# Side-chain changes in a minibinder against dUTPase

The target was dUTPase.

Target sequence: MDWKQLYNMQKELDRYIEEKNNLENKNVFQEKHLALLVELGELANETRCFKFWSQKPRNEKHIILEEYVDGIHFILSLGIENDFYYMSEEKTAPKYTETEQFIKVFQACTQFHSFPTEANYQVMFESYLQLGKLLGFNEKDIQSAYLQKNEVNFKRQDTGY

Starting binder sequence: RRRMTRAEIEDELEDLREDIRGLRAFLRAVDEGEIQGVTDDARGFYALLLLVAIARYRRLRRQ

The two are predicted to dock like this:
């Protein structure tokens, strides 16, 4: 699956946000890293996978997908900021539970933050996609949800705020 | 989802209190050596979950 279209759309969004908030010359790597971690925690809360004490059902799949896509926005933005672009790989069957995969994603995010290399970016993105697969979202599902959300954002800009 | 009823808000607050209580107890047990085999990454993730739960609780309680 080619992510190029999503990167191009994210570049446009990032430029708009930077211009609107006077961020064009500011390094916001730490803030984006923290925002990604917050989104990961919010996603885990929506899945309820770690709440072994509770029998409440998880949220509806579309709500979980919307929260998952918020993490995609930050991962794409972190790549653009560092000039790293994810290359799709053949995925193996998931080997971990949802909770274990969340922890793997957390580790990959912190590893990338500490050592922002293209290899660590690739691992972070791949680990997040593996989490998506466990949650029932393939790359096509994720890309479609991202595009739909961004279409709404761009159409709102036409109103002349 | 942003327009919760009062009953939904109170239910979510109770759920968050249970989460906060459980996460605090778990992290304390890890730190005191009562639970073993928890990696630094796992502990870090559970610490993140606690912080997110507390922040959400405070925001929701103001409503």
């Amino acid at each position: 699956m080619d992510w190029k279209q999503l990167y191009n759309m994210q570049k446009e969004l990032d430029r708009y946000i930077e211009e609107k908030n006077n961020l064009e010359n500011k390094n916001v790597f730490q803030e984006k890293h923290l925002a990604l971690l917050v989104e990961l925690g919010e996603l885990a809360n929506e899945t309820r996978c770690f709440k072994f004490w509770s029998q409440k059902p998880r949220n509806e799949k579309h709500i979980i997908l919307e929260e998952y896509v918020d993490g995609i926005h930050f991962i794409l933005s972190l790549g653009i900021e560092n000039d790293f672009y994810y290359m799709s790989e053949e995925k193996t069957a998931p080997k971990y539970t949802e909770t274990e995969q969340f922890i793997k994603v957390f580790q990959a995010c912190t590893q990338f933050h500490s050592f922002p290399t293209e290899a660590n970016y690739q691992v972070m993105f791949e680990s997040y996609l593996q989490l998506g697969k466990l949650l029932g979202f393939n790359e096509k599902d994720i890309q479609s949800a991202y595009l739909q959300k961004n279409e709404v954002n761009f159409k709102r800009q036409d109103t002349g705020y | 989802r942003r327009r919760m009823t009062r009953a939904e808000i109170e239910d979510e607050l109770e759920d968050l209190r249970e989460d906060i209580r459980g996460l605090r107890a778990f992290l304390r047990a890890v730190d005191e050596g009562e639970i073993q085999g928890v990696t630094d990454d796992a502990r870090g993730f559970y610490a993140l979950l606690l912080l997110v739960a507390i922040a959400r609780y405070r925001r929701l309680r103001r409503q």

All structures and binding effects described here were predicted by a model, and none was measured in an experiment.

## 1. F45Y

Phe45, on the binder's second helix, sat against the target's Leu40, Phe102, Ile103 and Phe106. Per the model, F45Y probably impaired recognition of the target severely. The variant could not be placed reliably, so its contacts were unknown. The added hydroxyl may have been costly to bury among nonpolar side chains. The starting design remained the current lead.

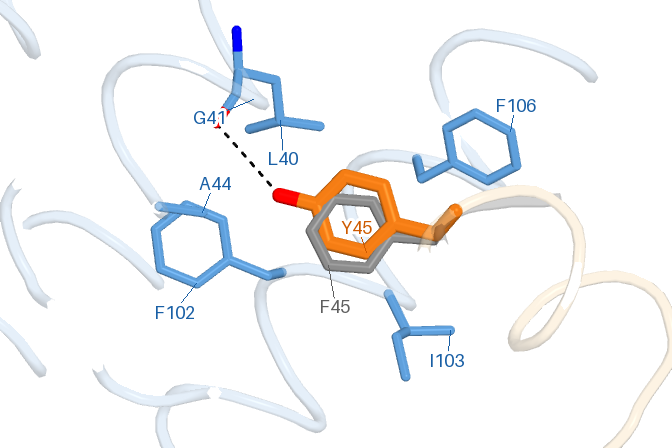
F45Y, with the old side chain in gray, the new one in orange, and target residues including Leu40, Phe102, Ile103 and Phe106 in blue. In every panel, a dashed line is a polar contact in that particular model; the text follows the consensus of the predictions, so the two can differ.

## 2. D11E

Asp11, on the binder's first helix, formed a salt bridge with target Lys56. Once D11E was introduced, the binder was predicted to be neither tighter nor weaker. Glu11 kept the charge but found no lasting partner, which suggested that this bridge contributed little. The change was not kept.

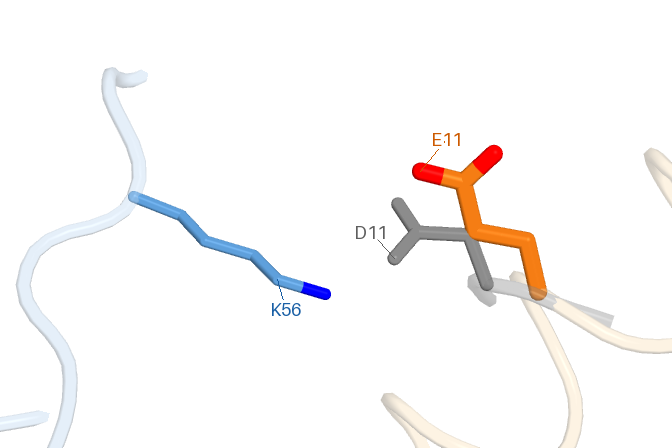
D11E beside target Lys56.

## 3. D11R, D15E and D41N

On the first helix, binder Asp11 paired with target Lys56, and binder Asp15 with target Arg48, Lys51 and Lys56. On the second, binder Asp41 touched target Gln107. With D11R, D15E and D41N together, predicted binding improved over the current lead, and all three were carried forward.

Arg11 made no persistent target contact, while Glu15 formed a salt bridge with target Lys56. Asn41 lay against target Phe106 and Gln107 and hydrogen-bonded to the backbone of target Ile103. An amide can donate a hydrogen bond where a carboxylate cannot, but the gain could not be assigned to any single change.

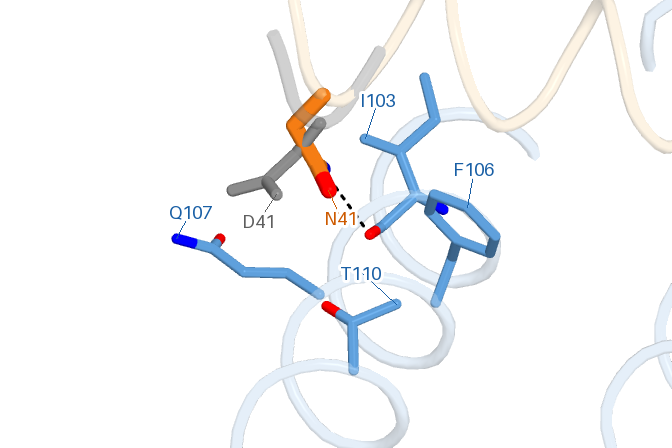
D41N among target Ile103, Phe106, Gln107 and Thr110.

## 4. G22A

Gly22, on the binder's first helix, only grazed target Trp53. According to the model, G22A probably enhanced recognition of the target. The new methyl group rested on Trp53, and binder Asp19 regained its packing against the same residue. Alanine likely filled a small gap, and it may also have steadied the helix. This variant became the current lead.

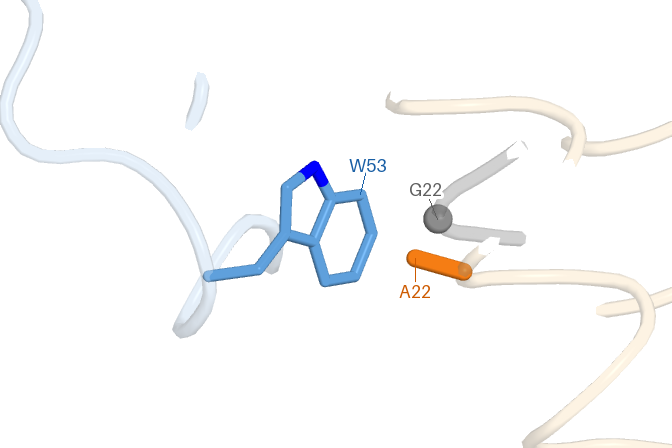
G22A next to target Trp53.

## 5. F45L

Binder Phe45 occupied the patch formed by target Leu40, Phe102, Ile103 and Phe106. Once F45L was introduced, the design became a weaker binder in the prediction. Leu45 no longer reached target Leu40, and binder Asn41 lost its hydrogen bond to the target backbone. Hydrophobicity alone seemed insufficient without the reach and flat face of the ring. Phe45 was retained.

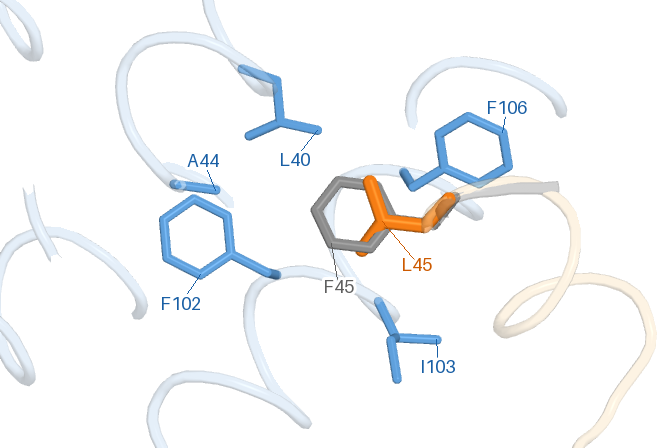
F45L with target Leu40, Ala44, Phe102, Ile103 and Phe106.

## 6. A42L

Ala42, on the binder's second helix, touched target Ile103. With A42L, computed binding deteriorated sharply versus the current lead. Leu42 touched the same residue, so the contacts did not explain the loss. The larger side chain may have lacked room where the helix approached the target. Ala42 stayed.

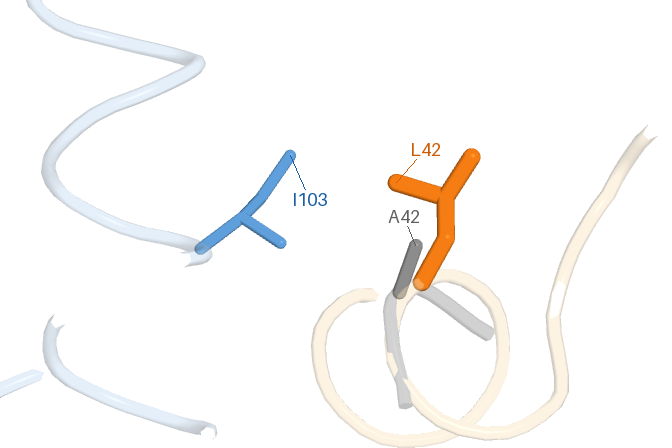
A42L beside target Ile103.

## 7. D19M

Asp19, on the binder's first helix, lay against a target loop, forming a salt bridge with its Lys51 and a hydrogen bond with its Trp53. Per the model, D19M probably caused a large loss of recognition. No dependable bound arrangement emerged. Methionine has no charge and accepts hydrogen bonds poorly, so it likely could not replace those polar interactions. The change was dropped.

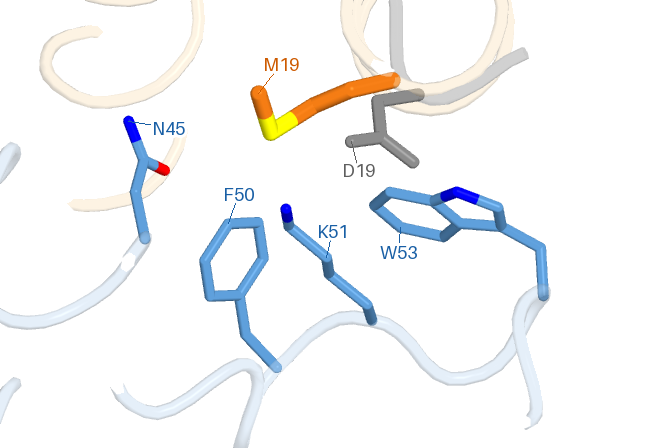
D19M with target Asn45, Phe50, Lys51 and Trp53.

## 8. L48E

Leu48, on the binder's second helix, rested on target Leu37 and Phe106. Once L48E was introduced, the design was expected to bind much more weakly. Glu48 still met target Phe106 but no longer reached Leu37. Stripping water from a carboxylate on this nonpolar surface was probably expensive. Leu48 was retained.

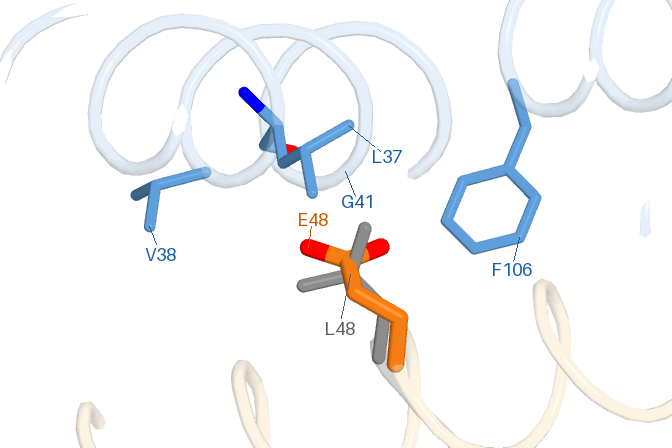
L48E among target Leu37, Val38, Gly41 and Phe106.

## 9. D19Y

Binder Asp19 held its salt bridge to target Lys51 and its hydrogen bond to target Trp53. With D19Y, modelled binding fell far below that of the current lead, and the binder's position was uncertain. Tyrosine can form hydrogen bonds, but like methionine it is neutral and larger than aspartate. Both results pointed to a need for negative charge, compactness or both. Asp19 stayed.

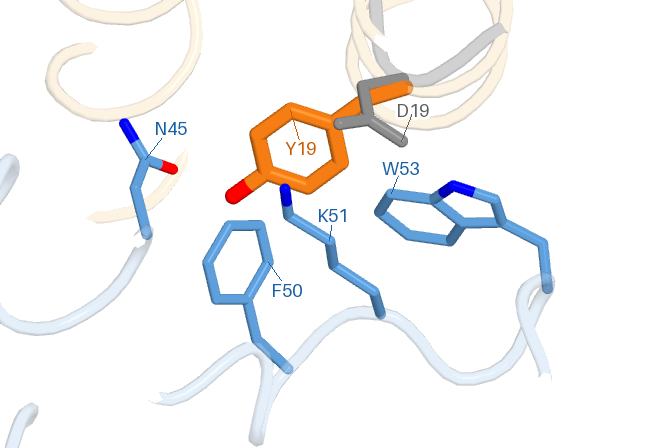
D19Y laid onto the earlier design's pose, with target Asn45, Phe50, Lys51 and Trp53.

## 10. E18F, F45V and R56N

Binder Glu18, on the first helix, brushed target Trp53. On the second, binder Phe45 contacted target Leu40, Phe102, Ile103 and Phe106, and binder Arg56 formed a salt bridge with target Glu42. Per the model, combining E18F, F45V and R56N probably impaired recognition greatly.

Phe18 leaned on target Trp53, Val45 reached only target Ile103 and Phe106, and Asn56 made a hydrogen bond to target Glu42 in place of the salt bridge. Binder Glu12 also gained a bridge to target Lys56. Reduced packing at position 45 would fit the F45L result, although the other changes could also have done harm. None was kept.

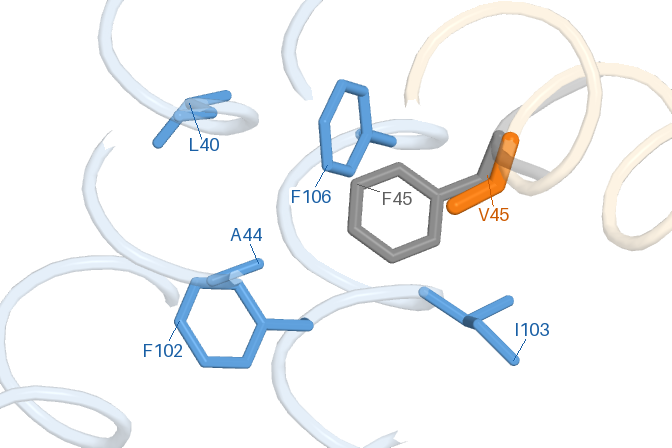
F45V with target Leu40, Ala44, Phe102, Ile103 and Phe106.

## 11. L49A

Leu49, on the binder's second helix, lay against target Gly41 and Phe50. Once L49A was introduced, the design became a tighter binder in the model and took over as the current lead.

Ala49 still touched target Phe50, and its backbone hydrogen-bonded to target Asn45. Binder Phe45 left target Leu40 and picked up target Ala44 and Phe50. Binder Asp19 gained a salt bridge with target Arg48, while binder Asn41 lost its hydrogen bond to the target backbone. Leucine had perhaps acted as a wedge, and trimming it may have let both helices settle into a better fit.

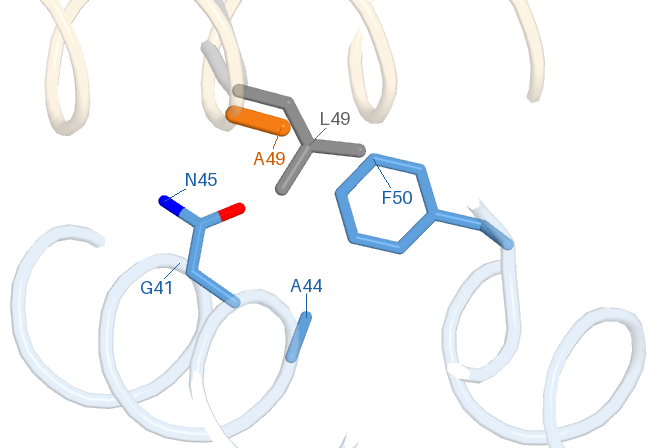
L49A among target Gly41, Ala44, Asn45 and Phe50.

## 12. L48F

Binder Leu48 now contacted target Leu37, Gly41 and Phe106. With L48F, predicted binding deteriorated steeply versus the current lead. Phe48 spread across target Leu34, Leu37, Val38 and Phe106. Binder Asn41 recovered its hydrogen bond to the backbone of target Ile103, but binder Glu15 lost a salt bridge with target Arg48. Despite its new contacts, the ring may have pushed the binder out of its preferred position. The change was dropped.

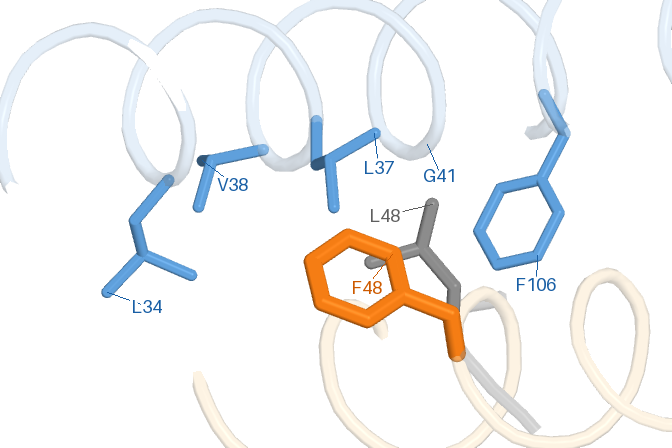
L48F with target Leu34, Leu37, Val38, Gly41 and Phe106.

## 13. L48Y

The starting point was again binder Leu48, against target Leu37, Gly41 and Phe106. The model indicated that L48Y probably weakened recognition by a wide margin. It gave no trustworthy placement from which to read contacts. Tyrosine plausibly combined the drawbacks of the earlier replacements, bringing both aromatic bulk and a polar group. The current lead was unchanged.

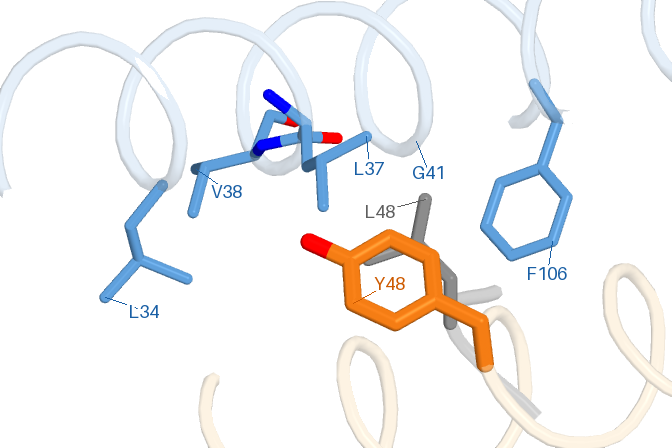
L48Y with target Leu34, Leu37, Val38, Gly41 and Phe106.

## 14. A22L

Binder Ala22 rested on target Trp53. Once A22L was introduced, the design was predicted to be a weaker binder. Leu22 kept that contact, and binder Asn41 regained its hydrogen bond to the target backbone. However, binder Asp19 and Leu23 stopped packing against target Trp53 and Phe50, respectively, and binder Glu15 lost its bridge to target Arg48. Leucine likely propped the first helix away from the loop, where a methyl group had been enough. Ala22 stayed.

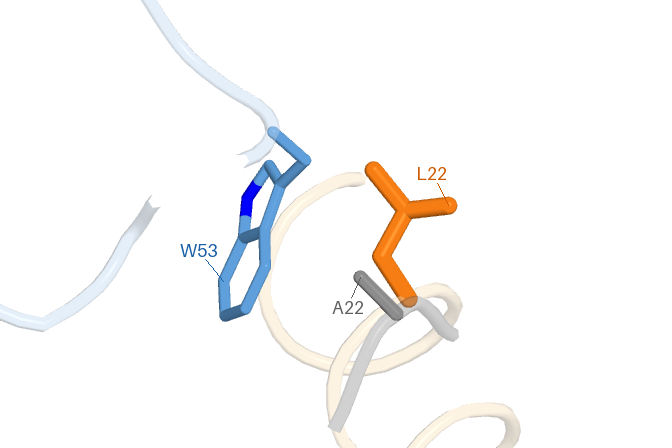
A22L next to target Trp53.

## 15. N41D

Binder Asn41 touched target Gln107, and N41D restored the starting residue. With this change, computed binding held about steady versus the current lead. Asp41 also touched Gln107, while the bridge from binder Glu15 to target Arg48 disappeared. The amide seemed to offer little in this design, where it already lacked its hydrogen bond to the target backbone. Asn41 was left in place.

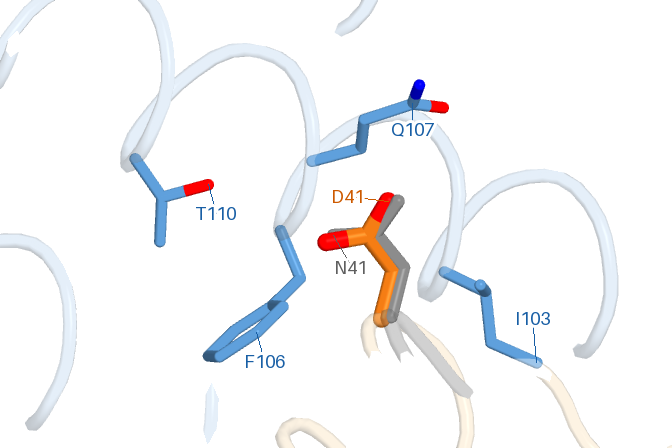
N41D among target Ile103, Phe106, Gln107 and Thr110.

## 16. E15H

Binder Glu15 lay against target Arg48 and Lys56 and formed a salt bridge with the arginine. Per the model, E15H probably left recognition of the target intact. His15 touched target Lys56 and hydrogen-bonded to it. Either this made up for the lost bridge, or the bridge had been worth little. The current lead kept Glu15.

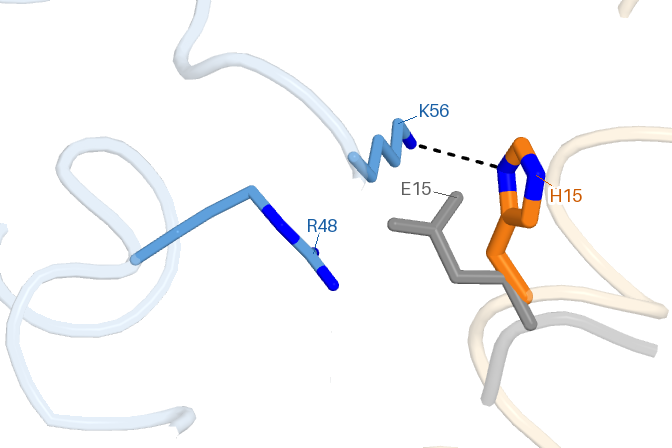
E15H with target Arg48 and Lys56.

## 17. A49H

Binder Ala49 touched target Phe50 and hydrogen-bonded through its backbone to target Asn45. Once A49H was introduced, the design became a far weaker binder in the prediction. The complex was too uncertain to assign contacts. A rigid, polar ring probably did not fit a space where alanine had already outperformed leucine. The change was not kept.

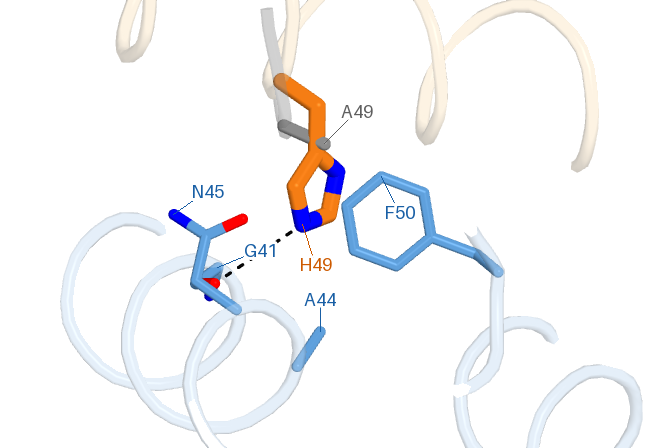
A49H among target Gly41, Ala44, Asn45 and Phe50.

## The final design and what the target favored

The best design was variant 11, which carried D11R, D15E, G22A, D41N and L49A. It was predicted to bind far better than the starting design, and its interface was modelled with confidence.

Final binder sequence: RRRMTRAEIERELEELREDIRALRAFLRAVDEGEIQGVTDNARGFYALALLVAIARYRRLRRQ

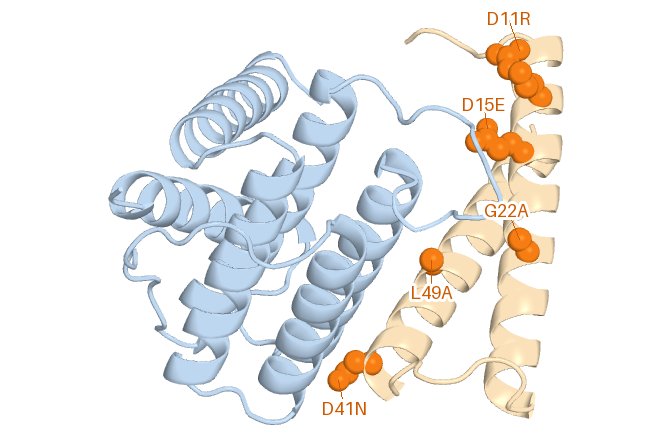
The final complex, with the target in pale blue, the binder in pale orange and the side chains that differ from the start as orange spheres.

On the binder's second helix, the predictions favored a nonpolar face with closely matched side-chain sizes. Phe45 lay against target Ala44, Phe50, Phe102, Ile103 and Phe106, and did better than leucine or tyrosine. Leu48 suited target Leu37, Gly41 and Phe106 far better than an acid or an aromatic ring. Alanine was preferred at position 42, facing target Ile103, and at position 49, facing target Asn45 and Phe50. Binder Tyr46 and Val52, like Leu23 and Phe26 on the first helix, added packing but were never varied.

On the first helix, the predictions favored a compact acid at position 19, where aspartate engaged target Arg48, Lys51 and Trp53. At position 22, alanine suited target Trp53 better than either glycine or leucine. Binder positions 11, 15 and 41 tolerated the polar alternatives tried.

Overall, the predictions favored keeping binder Asp19, Phe45 and Leu48 as anchors, with alanine at the nearby points of close approach. They disfavored extra bulk at positions 22, 42, 48 and 49, polar groups at 45 and 48, a smaller side chain at 45, and large neutral residues at 19.